Substitutions in an antibody Fv directed at an XRE-family transcriptional regulator

The starting design is an antibody Fv that sits against helices and adjoining loops of its target, a Novispirillaceae transcriptional regulator with an XRE-family helix-turn-helix domain. All structures are modelled, and the effect of each change on binding is computed rather than measured.

Target sequence: MTTEKDPDPIDVHVGSRMQLRRTLLGMTQEQLAKAIGVSFQQVQKYERGLNRLSASRLFDVCQALGVSITYFFEDVPEDVLRGRKRNADVSDPEALGGKARRPSGDLMAKTESLELVRSYWHMPSSQREKVRALIDTLARASKV

Starting design: VH: QITLKESGPTLVKPTQTLTLTCTFSGFSLSRKFVFVSWIRQPPGKALEWLASILGDVVNSYNPSLKSRLTVTKDTSKNQVVLTMTNMDPVDTATYYCARIIFGALAYWGQGTLVTVSS VL: DIQMTQSPSSLSTSVGDRVTITCRASQDVSSLLAWYQQKPGKAPKLLIYDASTLQSGVASRFSGSGSGTDFTFTISSLQPEDVATYFCQQFHGLPLTFGQGTKLEIK

Predicted starting complex, target first:
Amino acid sequence: MTTEKDPDPIDVHVGSRMQLRRTLLGMTQEQLAKAIGVSFQQVQKYERGLNRLSASRLFDVCQALGVSITYFFEDVPEDVLRGRKRNADVSDPEALGGKARRPSGDLMAKTESLELVRSYWHMPSSQREKVRALIDTLARASKV
Amino acid sequence: QITLKESGPTLVKPTQTLTLTCTFSGFSLSRKFVFVSWIRQPPGKALEWLASILGDVVNSYNPSLKSRLTVTKDTSKNQVVLTMTNMDPVDTATYYCARIIFGALAYWGQGTLVTVSS
Amino acid sequence: DIQMTQSPSSLSTSVGDRVTITCRASQDVSSLLAWYQQKPGKAPKLLIYDASTLQSGVASRFSGSGSGTDFTFTISSLQPEDVATYFCQQFHGLPLTFGQGTKLEIK
Repeated sequence: MTTEKDPDPIDVHVGSRMQLRRTLLGMTQEQLAKAIGVSFQQVQKYERGLNRLSASRLFDVCQALGVSITYFFEDVPEDVLRGRKRNADVSDPEALGGKARRPSGDLMAKTESLELVRSYWHMPSSQREKVRALIDTLARASKV
Repeated sequence: QITLKESGPTLVKPTQTLTLTCTFSGFSLSRKFVFVSWIRQPPGKALEWLASILGDVVNSYNPSLKSRLTVTKDTSKNQVVLTMTNMDPVDTATYYCARIIFGALAYWGQGTLVTVSS
Repeated sequence: DIQMTQSPSSLSTSVGDRVTITCRASQDVSSLLAWYQQKPGKAPKLLIYDASTLQSGVASRFSGSGSGTDFTFTISSLQPEDVATYFCQQFHGLPLTFGQGTKLEIK
């Protein structure tokens, strides 16, 4: 019994981006396979998301297709992103999460963060050190 | 440290064949993933892509000019060569070679003005 | 073919002003868009690639944003040396195509 029959939606997306770029450059799967040192069948599987690209293989693919690595992760379908980005758990009534309703990856977008940073940089450097130490201490204590 | 330099005639008569050479310094064309493009710019007009070569794998051409263009690579001389047949006065332009890195023309030659006139 | 349309075609403004140039693709180009600066008699110089990534050695006052079909290039505070023509270019598909350019001048 194998539980690995379903390709990861990210691997499917990366494969489709690979196929699109290769086709737009007028490159066959066999030419791409030769360029990155794999079999023709491996390229077919990559493009269908059936095999995962290792980091080193993805680097070679970037070089062969003349794109940066970010190309393969752009235009990810919103439902695929939702399946990964919906880690914010709102089931806990104590959720600290005024933050949980905003993009979790951009703390600097919050008004509170901007005000904190502005106040911090108005301090002399010796006071900034003390504030950093205090913040670190309180943050560690709250994990207990 | 990477430089490109275009060379060839600056004056060509109508119907003649233009041959331009792009010579690389500080970089070897024998490397695997080398994308080189030829681009032209008529005086006062937009840039127009002519052709690209990806190592020994793919040559691609602007469809509107494809019958007139050939791009080749000579790794022994570290050069890329563009040939354009049946030149016409409308082909008067500055011709550039450029190296593509990650989808952008990162290194450009200085350009060579080619005038086509009787 | 993917057409690239820039706006405005020319712009005259003062040193220190914020400059904004837009580029529209006739179809989705992802983030495979670059911005170039070209001064008279010179080859284009790459400023920005992948829509928003600043090329090494390029001043931080230059920036880019957008994806898909609508892209913006910004100079946060215009300097005298920024007088040039600016082009966008897509590398999503062949043929490679360029915007018609925006000529930037100082009043």

Numbering is sequential along each chain. Antibody residues are marked heavy or light, and all others belong to the target. At the start, heavy Phe33 and Phe35 lie around target Ala64, heavy Val57 and Val58 meet target Gln31 and Met27, and heavy Phe102 covers target Val67 and Ser68. Light Asp50 hydrogen-bonds to Ser68, while light Phe91, His92 and Leu94 rest against target Arg21, Leu24 and Leu25, respectively. Each trial is compared with the parent, the best design up to that point.

Trial 1, light His92Phe, leaves predicted binding about the same, and the parent stays. The histidine in CDR-L3 lies against Leu24. Phenylalanine could plausibly do likewise, but the variant cannot be placed reliably, so its contacts are unknown.

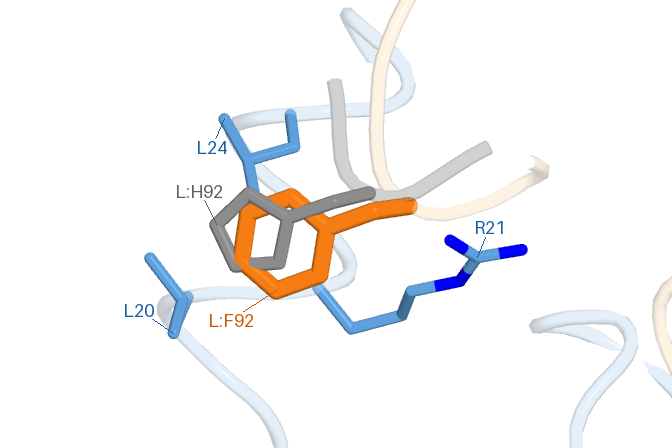
Light His92Phe is shown with target Leu20, Arg21 and Leu24, with the old side chain gray, the new one orange and target residues blue. Throughout, dashed lines are the polar contacts of just the one model drawn; a bond that most other predictions lack is treated as absent in the text.

Trial 2 combines heavy Lys32Arg and Ser60Trp, giving a far better predicted binder that becomes the parent. In CDR-H1, the lysine grazes Ala35, whereas the arginine has no persistent contact in this model. In CDR-H2, tryptophan replaces an unengaged serine, hydrogen-bonding to the Leu25 backbone and lying against Met27. Its large ring and NH donor suit this patch and probably explain the gain, although neither substitution is tested alone.

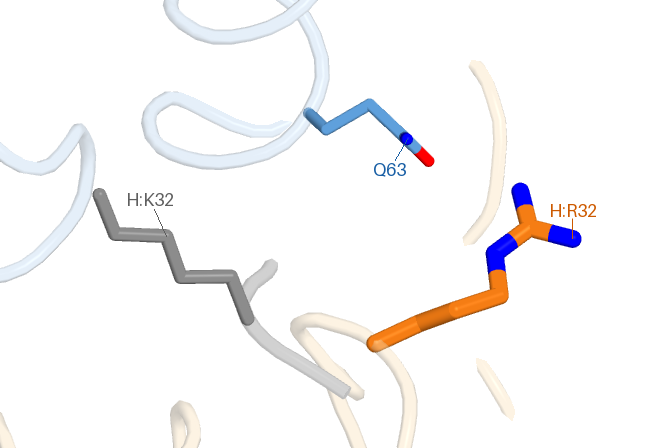
Heavy Lys32Arg is shown with target Gln63, the old binder superposed on the new pose.

In trial 3, light Phe91Leu yields a comparable predicted binder and is not kept. This CDR-L3 position retains its backbone hydrogen bond to Arg21 but loses contact with Leu25. The pose shifts and heavy Phe102 reaches Phe59, perhaps offsetting that loss.

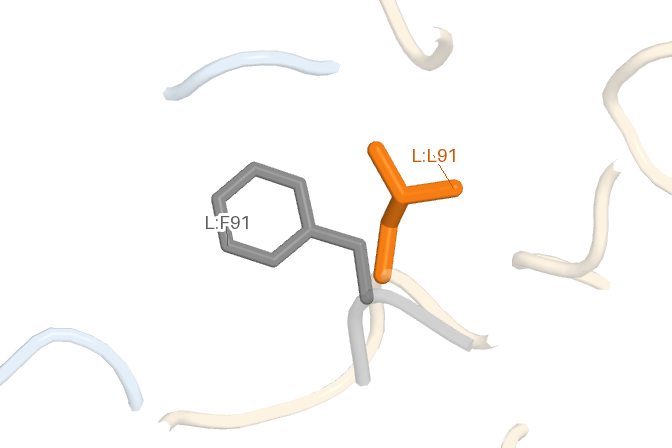
Light Phe91Leu is shown with the old binder superposed on the new pose and no target residue near enough to draw.

Light Phe91Tyr, in trial 4, makes a better predicted binder and is carried forward. As with leucine, the Arg21 bond persists, the Leu25 contact goes and heavy Phe102 meets Phe59. The contacts therefore do not explain tyrosine's advantage.

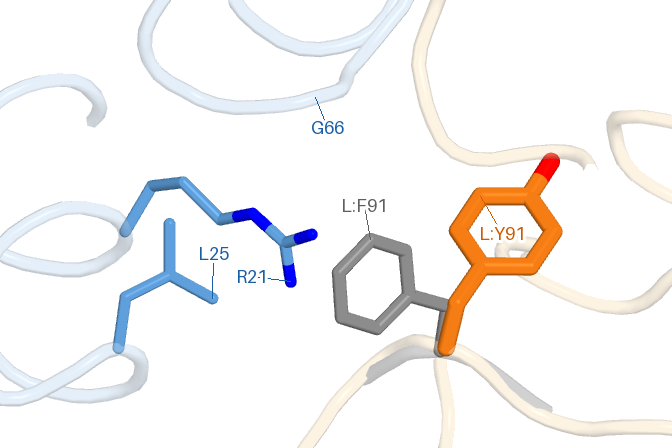
Light Phe91Tyr is shown with target Arg21, Leu25 and Gly66.

Trial 5 introduces heavy Phe33Val, heavy Phe35Gln and light His92Tyr; the result is a better predicted binder and the new parent. The valine keeps contact with Asp60 and Gln63 and exchanges Ala64 for the hydrophobic Ile36. The glutamine, like its predecessor, is peripheral, and the tyrosine preserves histidine's Leu24 contact and backbone bond to Arg21. Heavy Phe102 gains a backbone hydrogen bond to Gln63. Meanwhile, heavy Arg32 loses the Asp60 salt bridge and Ala35 hydrogen bond it makes in the trial 4 design, and heavy Asp56 loses its bond to Lys34. Improved fit may outweigh these losses, but no single substitution can be credited.

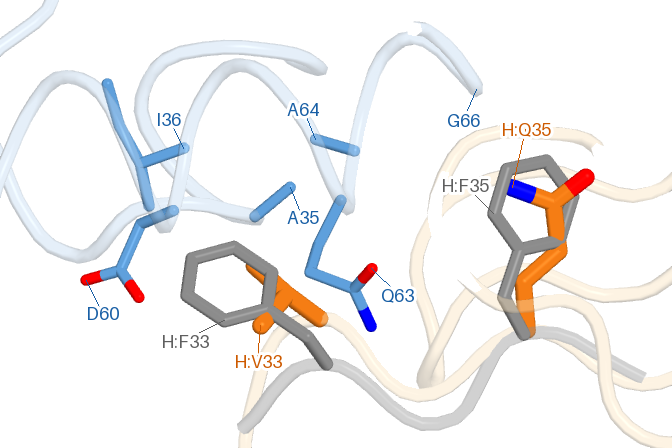
Heavy Phe33Val and Phe35Gln are shown with target Ala35, Ile36, Asp60, Gln63, Ala64 and Gly66, the old binder superposed on the new pose.

With light Tyr91Glu, the trial 6 variant is a poorer predicted binder and is dropped. The backbone bond to Arg21 is unchanged, and no salt bridge appears. The contacts leave the result unexplained, though an unpaired charge near an interface can be costly.

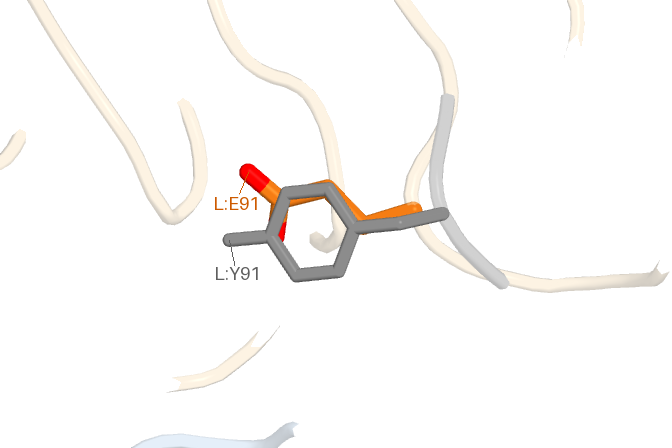
Light Tyr91Glu is shown with the old binder superposed on the new pose and no target residue within drawing range.

Trial 7, heavy Val58Gly, produces a poorer predicted binder, so valine stays. Valine lies against Met27 and Gln31, whereas glycine only brushes Gln31. Heavy Val57 gains a backbone bond to Gln31, but heavy Phe102 loses its own to Gln63. Lost nonpolar contact with the methionine, and perhaps a more flexible CDR-H2, are likely causes.

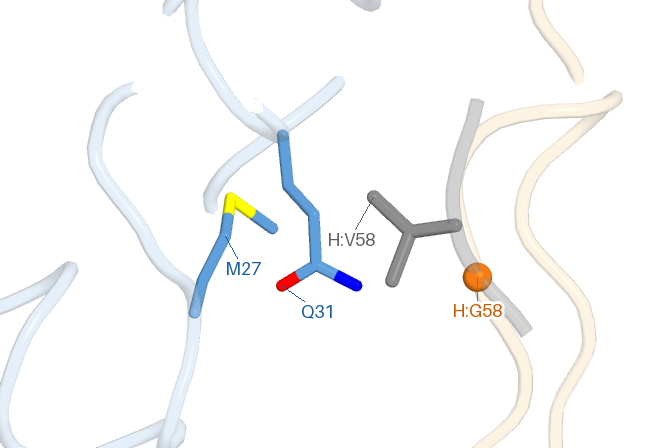
Heavy Val58Gly is shown with target Met27 and Gln31.

Heavy Ile101Thr, light Asp50Glu and light Tyr92Val together make trial 8 a poorer predicted binder, and none is kept. The threonine gives up isoleucine's marginal contact with Gln63, and the valine loses Leu24 while keeping the Arg21 bond. The glutamate extends CDR-L2 hydrogen bonding to Thr70 and the Ser68 backbone, but brings its negative charge near Glu74. Repulsion and lost packing may outweigh the added bonds.

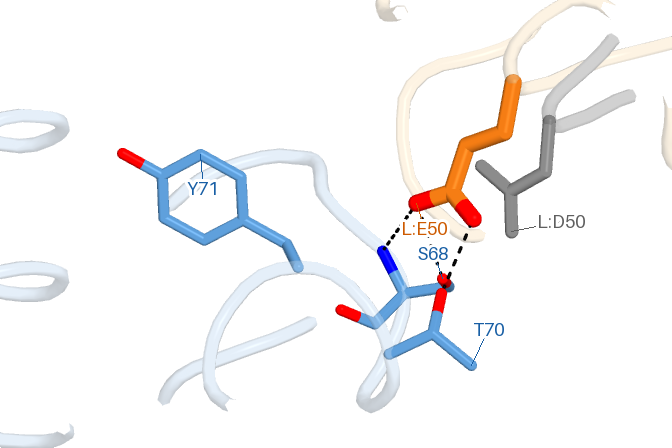
Light Asp50Glu is shown with target Ser68, Thr70 and Tyr71.

Trial 9 pairs heavy Phe102Pro with light Tyr91Leu and is a poorer predicted binder, leaving the parent in place. In CDR-H3, the phenylalanine spans Phe59, Cys62, Gln63, Val67 and Ser68. Proline, smaller and without a backbone NH, loses Phe59, Ser68 and the hydrogen bond to Gln63. The leucine keeps the Arg21 bond, but trials 3 and 4 favor tyrosine there, so either substitution could be responsible.

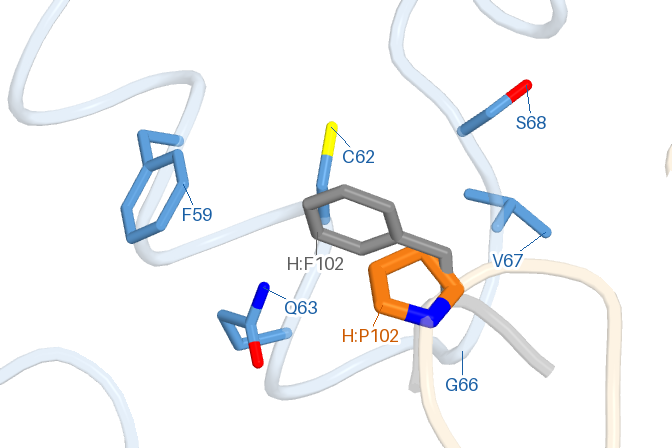
Heavy Phe102Pro is shown with target Phe59, Cys62, Gln63, Gly66, Val67 and Ser68.

In trial 10, heavy Val57Trp, Trp60Lys and Phe102His give a far poorer predicted binder, which is set aside. Its placement is too uncertain to assign contacts. In the parent, the valine fits against Gln31, Lys34 and Ala35, where tryptophan may be too bulky. The other substitutions put charged or more polar side chains where aromatic rings meet Met27 and Phe59, possibly disrupting those patches too.

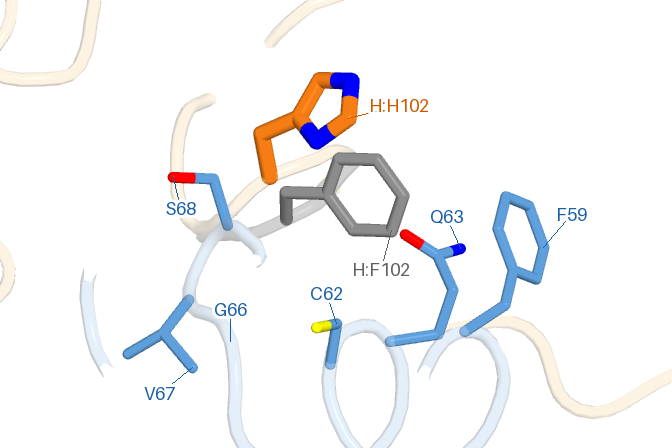
Heavy Phe102His is shown with target Phe59, Cys62, Gln63, Gly66, Val67 and Ser68, the variant superposed on the parent's pose.

Trial 11, heavy Phe102Ser with light Tyr92Trp, roughly matches the parent in predicted binding and does not replace it. Of phenylalanine's contacts, serine retains only Ser68. The tryptophan, however, adds Leu20 to the Leu24 contact, while heavy Gln35 and Gly103 gain hydrogen bonds to the backbones of target Gln63 and Gly66. These gains may compensate for the missing ring.

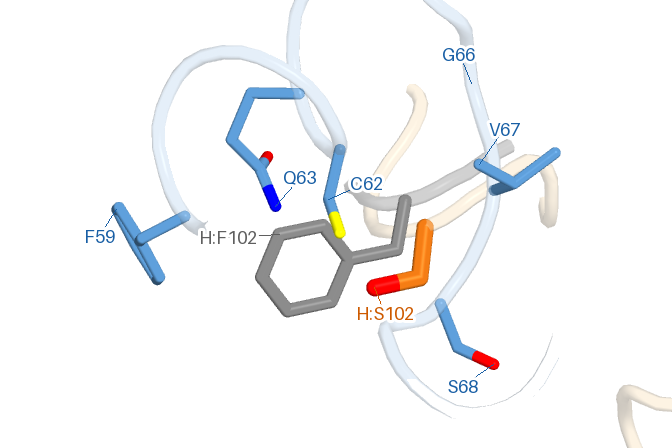
Heavy Phe102Ser is shown with target Phe59, Cys62, Gln63, Gly66, Val67 and Ser68.

Combining heavy Val33Gln, heavy Gln35Trp and light Asp50Leu in trial 12 yields a poorer predicted binder that is not retained. The tryptophan reaches Leu25 and bonds to the Ala64 backbone. However, the new glutamine trades Ile36, Asp60 and Gln63 for Ala35, and leucine cannot reproduce aspartate's hydrogen bond to Ser68. The losses appear to dominate.

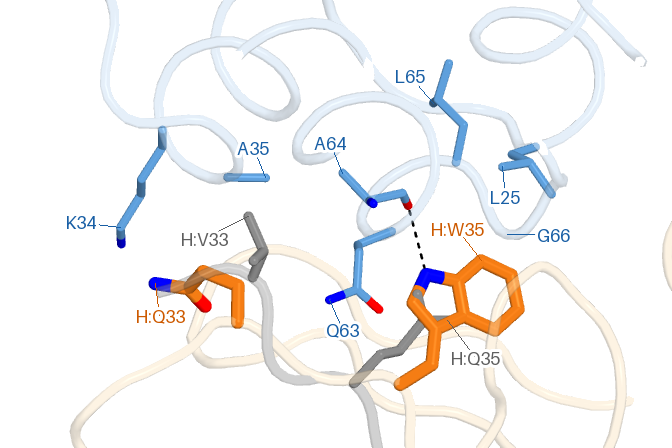
Heavy Val33Gln and Gln35Trp are shown with target Leu25, Lys34, Ala35, Gln63, Ala64, Leu65 and Gly66.

Trial 13 carries heavy Ile100Gln and Gly103Asn and is a poorer predicted binder, so the parent stands. Heavy position 100 remains marginal, and the asparagine presses more closely on Val67 than glycine does. Heavy Phe102 loses both Val67 and its Gln63 bond, and heavy Val33 loses Asp60, suggesting that the altered CDR-H3 displaces its neighbors.

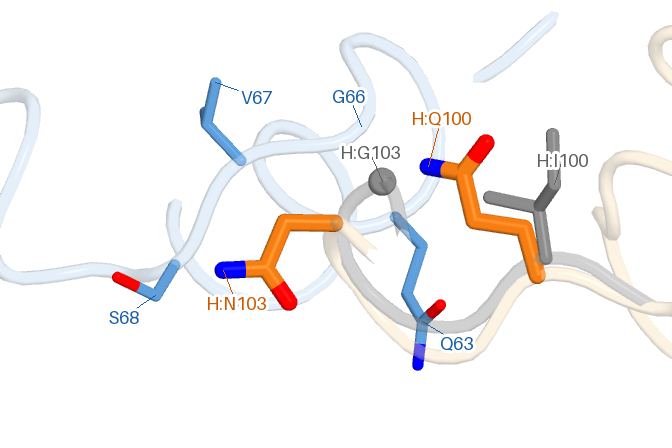
Heavy Gly103Asn and Ile100Gln are shown with target Gln63, Gly66, Val67 and Ser68, the old binder superposed on the new pose.

Heavy Leu54Trp and light Asp50Thr, in trial 14, make a far poorer predicted binder and are dropped. The leucine sits among Met27, Ala35 and Ala64; tryptophan exchanges Met27 for Gln63. Heavy Val33 loses Asp60 and Gln63, and heavy Val58 loses Met27, consistent with crowding by the larger ring. The threonine also forfeits the Ser68 hydrogen bond, so both substitutions may contribute.

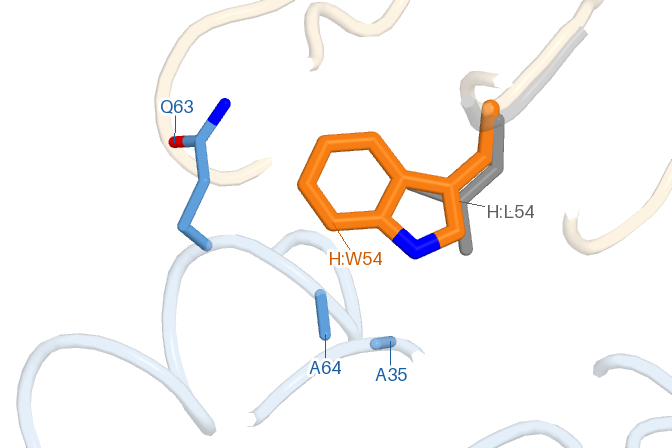
Heavy Leu54Trp is shown with target Ala35, Gln63 and Ala64, the old binder superposed on the new pose.

The best design overall is that of trial 5, carrying heavy Lys32Arg, Phe33Val, Phe35Gln and Ser60Trp with light Phe91Tyr and His92Tyr. It is a far better predicted binder than the start, and its interface is modelled with confidence.

Final design: VH: QITLKESGPTLVKPTQTLTLTCTFSGFSLSRRVVQVSWIRQPPGKALEWLASILGDVVNWYNPSLKSRLTVTKDTSKNQVVLTMTNMDPVDTATYYCARIIFGALAYWGQGTLVTVSS VL: DIQMTQSPSSLSTSVGDRVTITCRASQDVSSLLAWYQQKPGKAPKLLIYDASTLQSGVASRFSGSGSGTDFTFTISSLQPEDVATYFCQQYYGLPLTFGQGTKLEIK

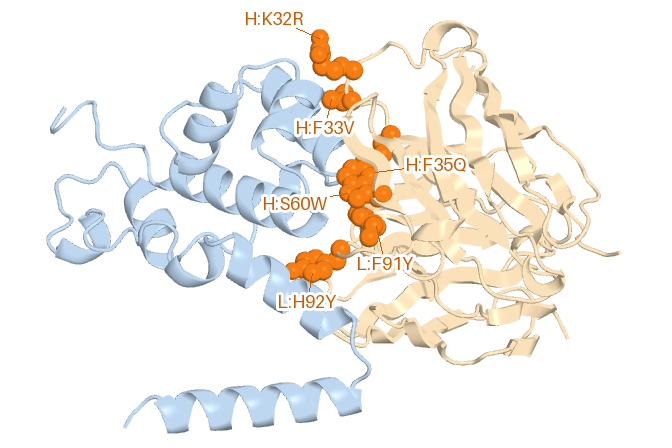
The final complex is shown with the target pale blue, the binder pale orange and side chains that differ from the start as orange spheres.

Against this target, the predictions favor compact hydrophobic side chains at heavy 33, 54, 57 and 58, covering the surface around target Met27, Ala35 and Ile36, with heavy Arg32 alongside. They favor tryptophan at heavy 60, which combines packing with a bond to the target backbone. Heavy Phe102 covers the patch around Phe59 and Val67, although gains elsewhere can apparently offset its loss. On the light chain, they favor tyrosine at 91, an aromatic ring at 92 beside target Leu24, backbone bonds from both to target Arg21, and aspartate at 50 for target Ser68. The clearest things to avoid are glycine at heavy 58 and glutamate at light 91. Combined substitutions argue more tentatively against added bulk at heavy 54, 57 and 103, lysine at heavy 60, and a longer acidic side chain near target Glu74.